# Fitting a nanobody to the greasy face of an ASCH domain protein

The target is an ASCH domain-containing protein from Nitrososphaerota, a group of archaea. The site sets a mixed chemical problem. Much of it is greasy: L2, L36, V63, L66, L108, I112 and V123 offer carbon-rich surface, with M114 and P113 on a nearby loop. Around them sit polar and charged groups such as K34, K110, Q117 and D122, and a stretch from Y124 to I129 mixes aromatic rings, a proline and exposed backbone. A binder has to cover the grease without burying polar groups that are left unpaired.

Target sequence: MLKCLSLRQPYAELVVDGRKIIETRRWNTNFRGKFLIHASKAIDKQSATLLNIDCSKLTKGAVMGLAFLYDVKKYTSKEDFLADKDKHFSINFSAPKYGFLLKGAKKLNKPIPMLGQLGFFDVYHPTFIYC

The binder is a nanobody, a single antibody domain that makes contact mostly through three loops, CDR1, CDR2 and CDR3. Residues are numbered straight along each chain shown, not by an antibody scheme.

Starting nanobody: QVQLQESGGGLVQAGGSLRVSCAASGRTSGIAAYAWFRQAPGKEREFLAAMLFGVLTYYGDSVRGRFTISRDYAKNSVDLQLDGLRPEDTAVYYCAAQRAGPSSSRSGGIVYWGQGTQVTVSS

Predicted complex (target, then binder):
């Protein structure tokens, strides 16, 4: 099964461009490995405004890339969180906060429309492989 | 909704090469996976190769190292390069495509099949 994670824009774009190398969540995970980046239909308008990013041209509702999750760090203070601001592109801290450390980002040549789900979710591994 | 057309089959001498192509048309934007299979007379259909999301590739054990799957975005095709062909590679080669979706979704996992292209390897 391929794992997939849904992100609001502009964060999905920043990840697949290799600019955002920490994805932040309020939950931890034991998952490590390659996963698909899905851009949700939702836009983080506050973040888009603060980052001066026009989301009208960005992919929504589709798988748009992949990345590799190699470790997770826990942020225990606002100071620790803001020290990584250039890596996660977030300004809001509320405990608990986890940073998913990413590498190997790659953008697909063409996005693939797909519905997202919460958390890491499984995408059909083609039944072809079981043959 | 999706039509798949294979081409590039034919007759080739043992040790030779062929390139088979799978052209997709129709509502292809939601297709996340393409695969190649083959079926020889009297045998079950055999998995050869798959490409997921244009970036992840998988190969069947019998063809690893000899066959290469690739995507041509300009031609909107998924190709299989067949190298080092042997008489036992003689079969009809089929393209398949699968729609994207979460594994919990009925809209994902729909599979489309092409009509096949004959590959014949003479000794």
């Amino acid at each position: 099964m391929l794992k997939c994670l849904s992100l609001r824009q502009p964060y999905a774009e920043l990840v697949v461009d290799g600019r955002k190398i920490i994805e932040t969540r309020r939950w931890n995970t034991n998952f490590r490995g390659k996963f698909l980046i899905h851009a949700s239909k939702a836009i983080d308008k506050q973040s888009a405004t603060l980052l001066n990013i026009d989301c009208s041209k960005l992919t929504k509702g589709a798988v748009m890339g992949l990345a590799f999750l190699y470790d997770v760090k826990k942020y225990t203070s606002k100071e620790d969180f803001l020290a990584d601001k250039d890596k996660h592109f977030s300004i809001n801290f509320s405990a608990p906060k986890y940073g998913f450390l990413l590498k190997g980002a790659k953008k697909l040549n063409k996005p693939i429309p797909m519905l997202g789900q919460l958390g890491f979710f499984d995408v059909y591994h083609p039944t072809f492989i079981y043959c | 909704q999706v039509q798949l057309q294979e081409s590039g089959g034919g007759l080739v001498q043992a040790g030779g090469s062929l390139r088979v192509s799978c052209a997709a048309s129709g509502r292809t934007s939601g297709i996340a996976a393409y695969a190649w299979f083959r079926q020889a007379p009297g045998k079950e259909r055999e998995f050869l190769a798959a490409m997921l999301f244009g970036v992840l590739t998988y190969y069947g054990d019998s063809v690893r190292g000899r066959f290469t799957i690739s995507r041509d975005y300009a031609k909107n095709s998924v190709d299989l390069q067949l190298d080092g062909l042997r008489p036992e590679d003689t079969a009809v080669y089929y393209c398949a495509a699968q729609r994207a979706g979460p594994s919990s979704s009925r809209s994902g996992g729909i599979v489309y099949w092409g009509q096949g292209t004959q590959v014949t390897v003479s000794s």

In the starting model, F53 in CDR2 sits among the greasy residues, while CDR3 runs beside M114 and the Y124 stretch. Each variant below is compared with the reference, meaning the best design so far. All structures and effects here are computed by a prediction model, not measured, and real binding may differ.

## Q98W

Q98 lies in CDR3, where its side chain rests against the target's P126 and F128. The edit swaps a flexible polar chain for the largest aromatic one.

Predicted binding is stronger, and W98 joins the reference. The tryptophan keeps P126 and reaches Y124, though it gives up F128 in this model. Nearby, L52 of the binder gains contact with H125. A likely reason is that a broad, greasy ring suits a surface made of proline and aromatic residues better than an amide does.

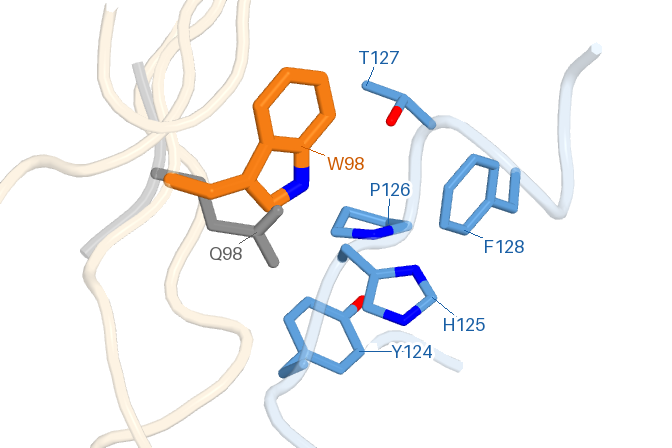
Q98W in close-up, with the old glutamine in gray, the new tryptophan in orange and target residues including Y124 and P126 in blue. Dashes in these pictures mark polar contacts in a single prediction; the discussion ignores those that don't recur across predictions.

## A100G/G101Q

These neighbors sit in the middle of CDR3. A100 places its small methyl group against M114, and G101 pairs backbone to backbone with Y124. The variant removes the methyl at 100 and adds a long polar side chain at 101.

The pair is predicted to be severely damaging, and the reference stays as it was. The model no longer places either residue reliably against the target, so there are no new contacts to read. Losing the methyl beside M114 may contribute, but the two edits came together and this result can't divide the blame.

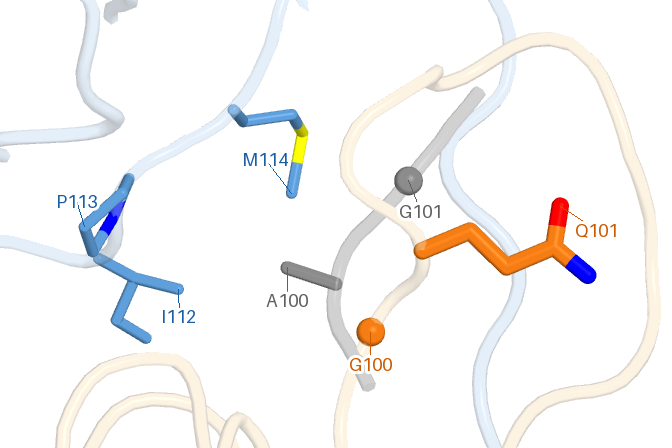
A100G/G101Q in close-up, near the target's I112, P113 and M114.

## F53G

F53, in CDR2, is surrounded by L2, L36, V63, L108 and I112 of the target. Glycine has no side chain to put there.

The modelled interaction becomes far weaker, and F53 is kept. Position 53 loses its dependable placement on the target. The simplest inference is that the phenyl ring fills a greasy pocket, and that deleting it leaves that pocket empty.

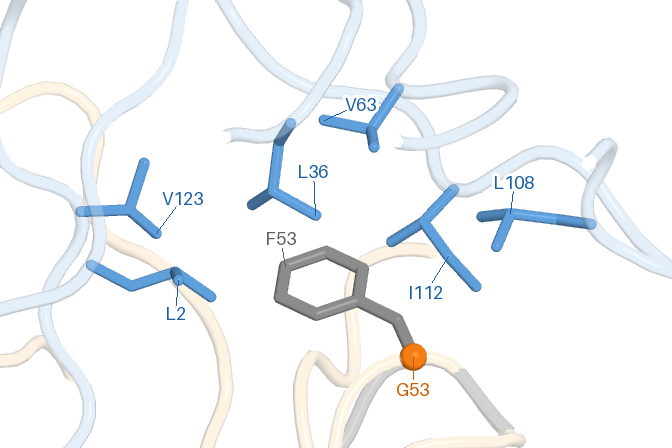
F53G laid onto the earlier design's pose, with the target's L2, L36, V63, L108, I112 and V123 around the site.

## S29R

S29 is a small polar residue in CDR1 that only grazes I112 and P113. Arginine is much longer and carries a positive charge.

This edit is predicted to impair binding, so S29 remains in the reference. R29 does lie against P113, and the binder's F47 picks up Y130. In CDR3, however, A100 loses M114 and S103 loses D122. A proline offers no charge for arginine to pair with, so the new contact probably doesn't make up for those losses.

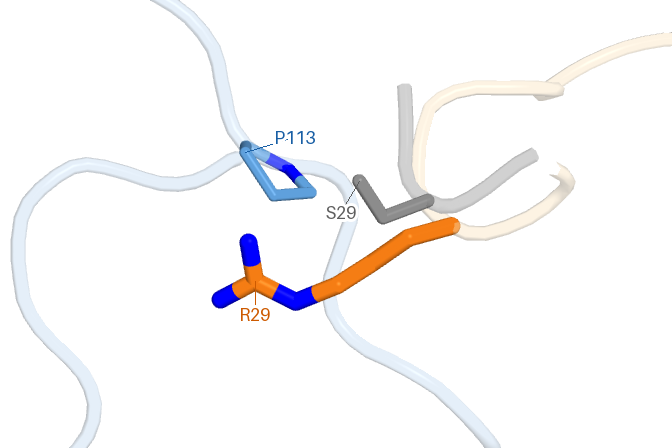
S29R in close-up, beside the target's P113.

## A32G/G101I

A32, in CDR1, brushes I112. G101, in CDR3, has its backbone pairing with Y124 but no side chain to add to it. The variant trims the first residue to glycine and gives the second a branched, greasy side chain.

Predicted affinity increases, and both edits are carried forward. G32 still brushes I112. I101 keeps the backbone pairing and also covers part of Y124, while neighboring P102 gains M114. Extra greasy contact with the tyrosine is a plausible source of the gain, but the pair alone doesn't show how much each edit matters.

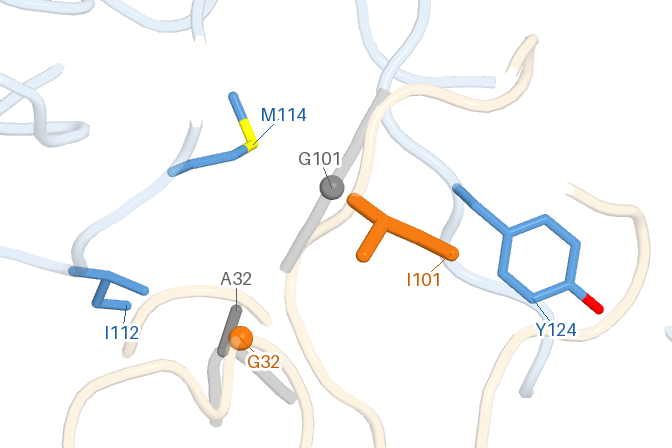
A32G/G101I in close-up, with the target's I112, M114 and Y124.

## L52Y

L52, in CDR2, touches H125 in the current reference. Tyrosine brings an aromatic ring and a hydroxyl group.

The edit is predicted to be tolerated, with binding about the same, and the reference keeps L52. Y52 reaches L2 and P126 as well as H125, and forms a hydrogen bond to H125. On paper that is a richer set of contacts, and nothing in them explains why predicted binding fails to rise.

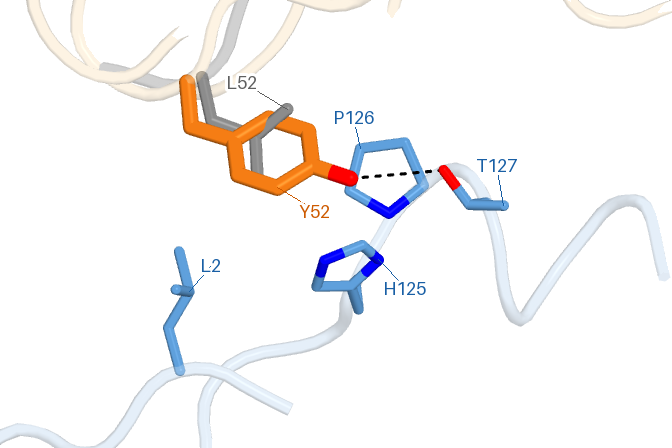
L52Y in close-up, with the target's L2, H125 and P126.

## I101L/G108T

I101 pairs its backbone with Y124 and lays its side chain on the same residue. G108, farther along CDR3, just skims Y124. Leucine is as greasy as isoleucine but branches at a different point, and threonine adds a small polar side chain.

Predicted binding is weaker, and neither edit is kept. L101 holds the backbone pairing but loses the side-chain contact with Y124, while T108 skims that tyrosine much as glycine did. The lost contact may be the cause, suggesting that shape counts here as well as greasiness, though a contribution from G108T can't be excluded.

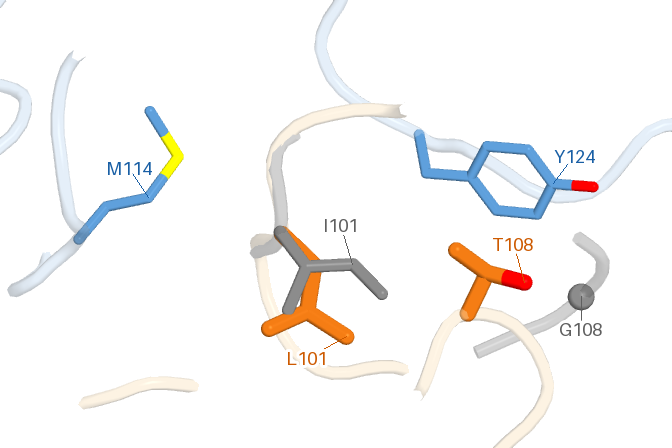
I101L/G108T in close-up, around the target's M114 and Y124.

## A100G

This variant makes the alanine-to-glycine change on its own. In the reference, A100 rests its methyl group on M114.

Predicted affinity decreases sharply, and A100 stays. The model can't settle residue 100 on the target. With no partner edit involved, the drop belongs to this change, and it suggests that A100G could have done much of the harm in the earlier pair with G101Q. Glycine both removes the methyl and makes the backbone more flexible, and either could matter.

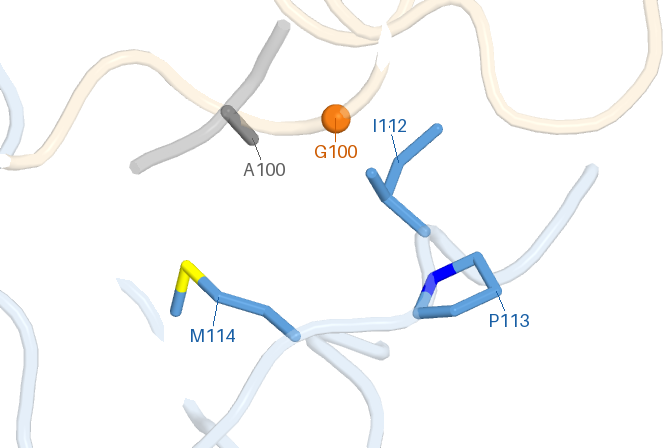
A100G in close-up, near the target's I112, P113 and M114.

## G32A

Here the CDR1 glycine goes back to the alanine of the starting design. G32 does little more than brush I112.

The reversal is predicted to be strongly damaging, and G32 stays. A32 brushes I112 just as glycine did, and W98 even gains H125, but F53 loses V123 and Y73 loses K110. The added methyl may shift the binder slightly at this close approach. The result also shows that G32 matters in the present reference, where residue 101 is isoleucine.

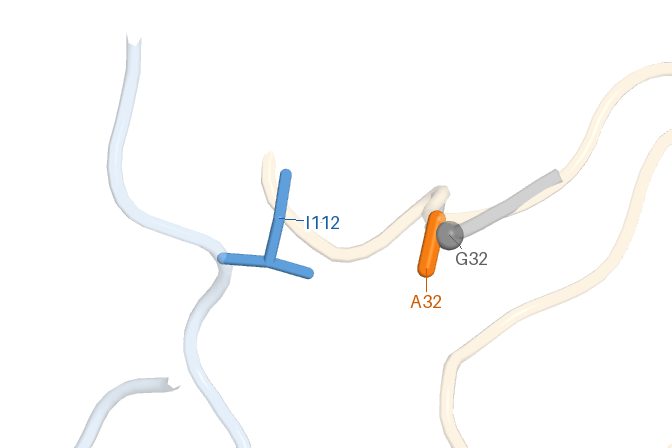
G32A in close-up, beside the target's I112.

## L52W/F53Y

Both residues are in CDR2. L52 touches H125, and F53 fills the pocket formed by L2, L36, V63, L108, I112 and V123. The variant enlarges the first and adds a hydroxyl group to the second.

The modelled interaction gets much weaker, and the reference is unchanged. Neither new side chain has a reliable position on the target. A hydroxyl group pushed into a greasy pocket is a reasonable suspect, as is the bulk of tryptophan, but the pair doesn't separate them.

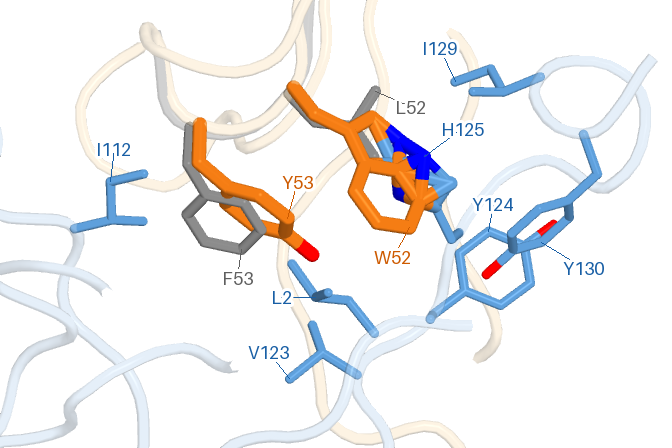
L52W/F53Y in close-up, with target residues including L2, I112, V123 and H125.

## A100S

Serine is nearly the same size as alanine but carries a hydroxyl group. The alanine it replaces sits against M114.

Predicted binding is far weaker, and A100 is retained. S100 only skims M114 and V123. Elsewhere A33 gains P126 and the backbone of S103 gains a hydrogen bond to Y124, while F53 loses V123. The likely problem is polarity: the hydroxyl group sits beside greasy side chains and has no modelled partner on the target.

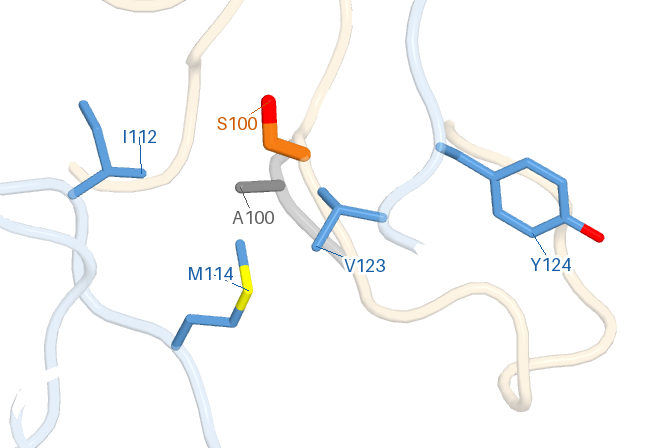
A100S in close-up, with the target's M114, V123 and Y124.

## G32D/I101L

G32 brushes I112, and I101 engages Y124 through both backbone and side chain. The variant puts a negative charge at 32 and leucine at 101.

The combination is predicted to be severely damaging, and neither edit is kept. Both residues lose any dependable placement. I101L also appeared in the weaker pair with G108T, but there the backbone pairing survived. That makes the charged side chain facing greasy I112 a plausible extra burden, though not a proven one.

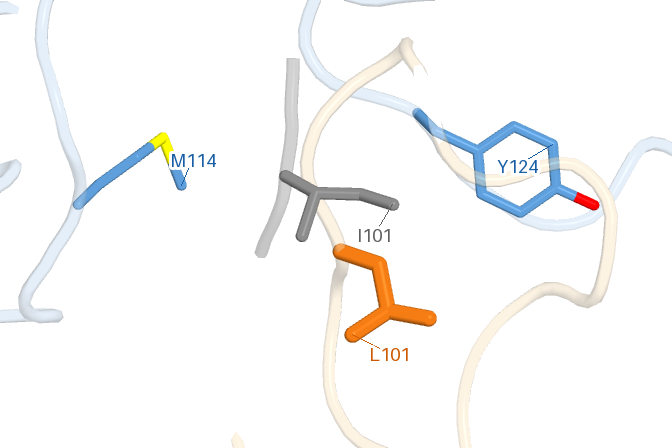
I101L from this variant in close-up, with the target's M114 and Y124.

## S29L/L56Y

S29 rests against P113, and L56, in CDR2, rests against L2. Leucine makes position 29 greasy, while tyrosine makes position 56 larger and partly polar.

Predicted affinity falls steeply, and the reference keeps S29 and L56. L29 finds no lasting partner on the target. Y56 holds L2 and adds K34 and L36, yet Y73 loses K110. The gains around residue 56 clearly don't rescue the design, and the contacts don't settle which edit does more harm.

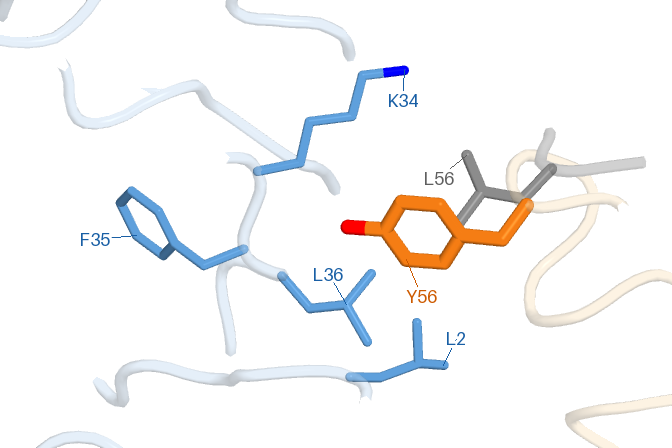
L56Y from this variant in close-up, with the target's L2, K34 and L36.

## A100G/I101G

This variant strips both side chains from the center of CDR3: the methyl group that touches M114 and the isoleucine that covers Y124.

It is predicted to impair binding badly, so A100 and I101 remain. G101 still pairs its backbone with Y124, but G100 only skims M114, P102 loses M114 and Y73 loses K110. The backbone pairing alone evidently isn't enough in this model. A100G was already very harmful by itself, so the added cost of I101G remains unclear.

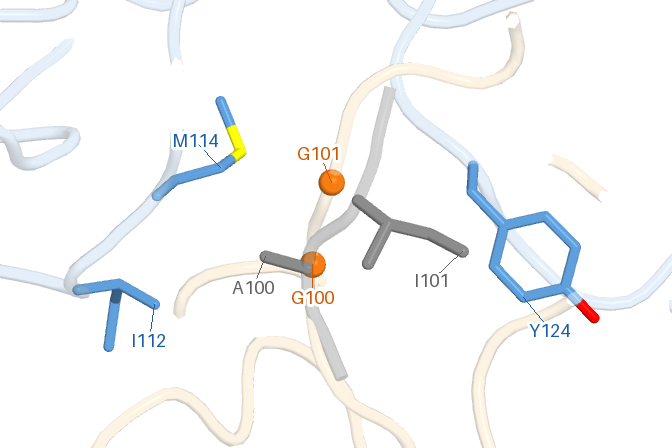
A100G/I101G in close-up, with the target's M114 and Y124.

## G54D/I101Q

G54, in CDR2, has no lasting contact with the target. I101 pairs its backbone with Y124 and covers its side chain. Aspartate brings a negative charge, and glutamine replaces a greasy chain with a longer polar one.

The pair is predicted to be advantageous, and both edits enter the reference. D54 grazes I112. Q101 keeps both the backbone pairing and the contact with Y124, and the side chain of S103 gains hydrogen bonds to the backbone of V123 and Y124. F53 gives up L108. The new hydrogen bonds may help, but the credit can't be split between the edits.

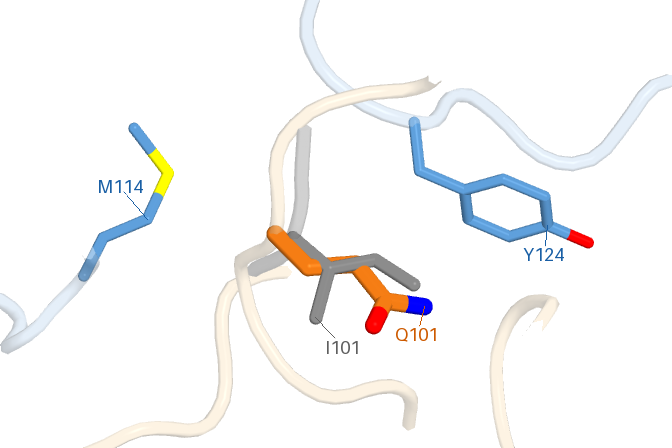
I101Q from this variant in close-up, with the target's M114 and Y124.

## The final design

The last reference is the best design overall. It differs from the start by A32G, G54D, Q98W and G101Q, the last reached by way of isoleucine, and its predicted binding is far stronger than the starting design's.

Final nanobody: QVQLQESGGGLVQAGGSLRVSCAASGRTSGIGAYAWFRQAPGKEREFLAAMLFDVLTYYGDSVRGRFTISRDYAKNSVDLQLDGLRPEDTAVYYCAAWRAQPSSSRSGGIVYWGQGTQVTVSS

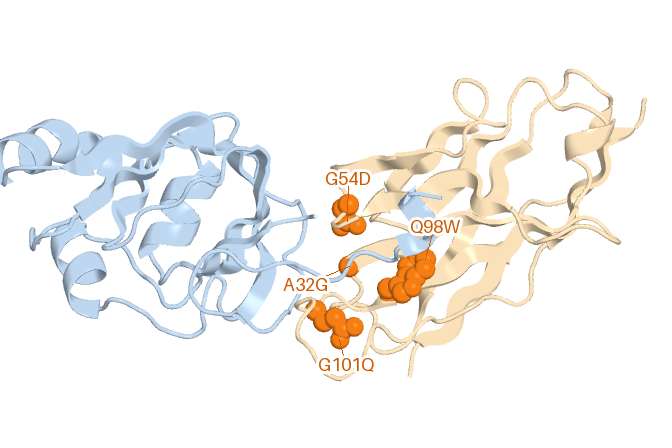
The whole final complex, with the target in pale blue, the binder in pale orange and the side chains that differ from the start as orange spheres.

## What this target wants from a binder

The predictions favor a greasy anchor at position 53. Phenylalanine fills the pocket around L2, L36, V63, I112 and V123, glycine abandons it, and tyrosine fared badly, though only alongside L52W. Leucine at 56 is the safer choice beside L2, since its one replacement came in a failed pair. Position 52 accepts leucine or tyrosine about equally.

In CDR3, the predictions favor alanine at 100, small and nonpolar against M114. Glycine and serine were each strongly damaging there on their own. At 101, the backbone pairing with Y124 should be kept, along with a side chain that also covers that tyrosine. Isoleucine and glutamine both do so in favorable variants, while leucine appeared only in weaker ones, always with a partner edit. A broad aromatic at 98 suits the stretch around P126.

In CDR1, glycine is favored at 32, close to I112, and serine at 29, where arginine weakened the prediction and leucine appeared only in a failed pair. The general lesson is to fill the greasy pocket, keep the tight spots small, and avoid placing charge or an unpaired hydroxyl group against greasy surface without a clear partner. D54 is a reminder of the limits: it grazes I112 in the best design, and its own contribution is still unknown.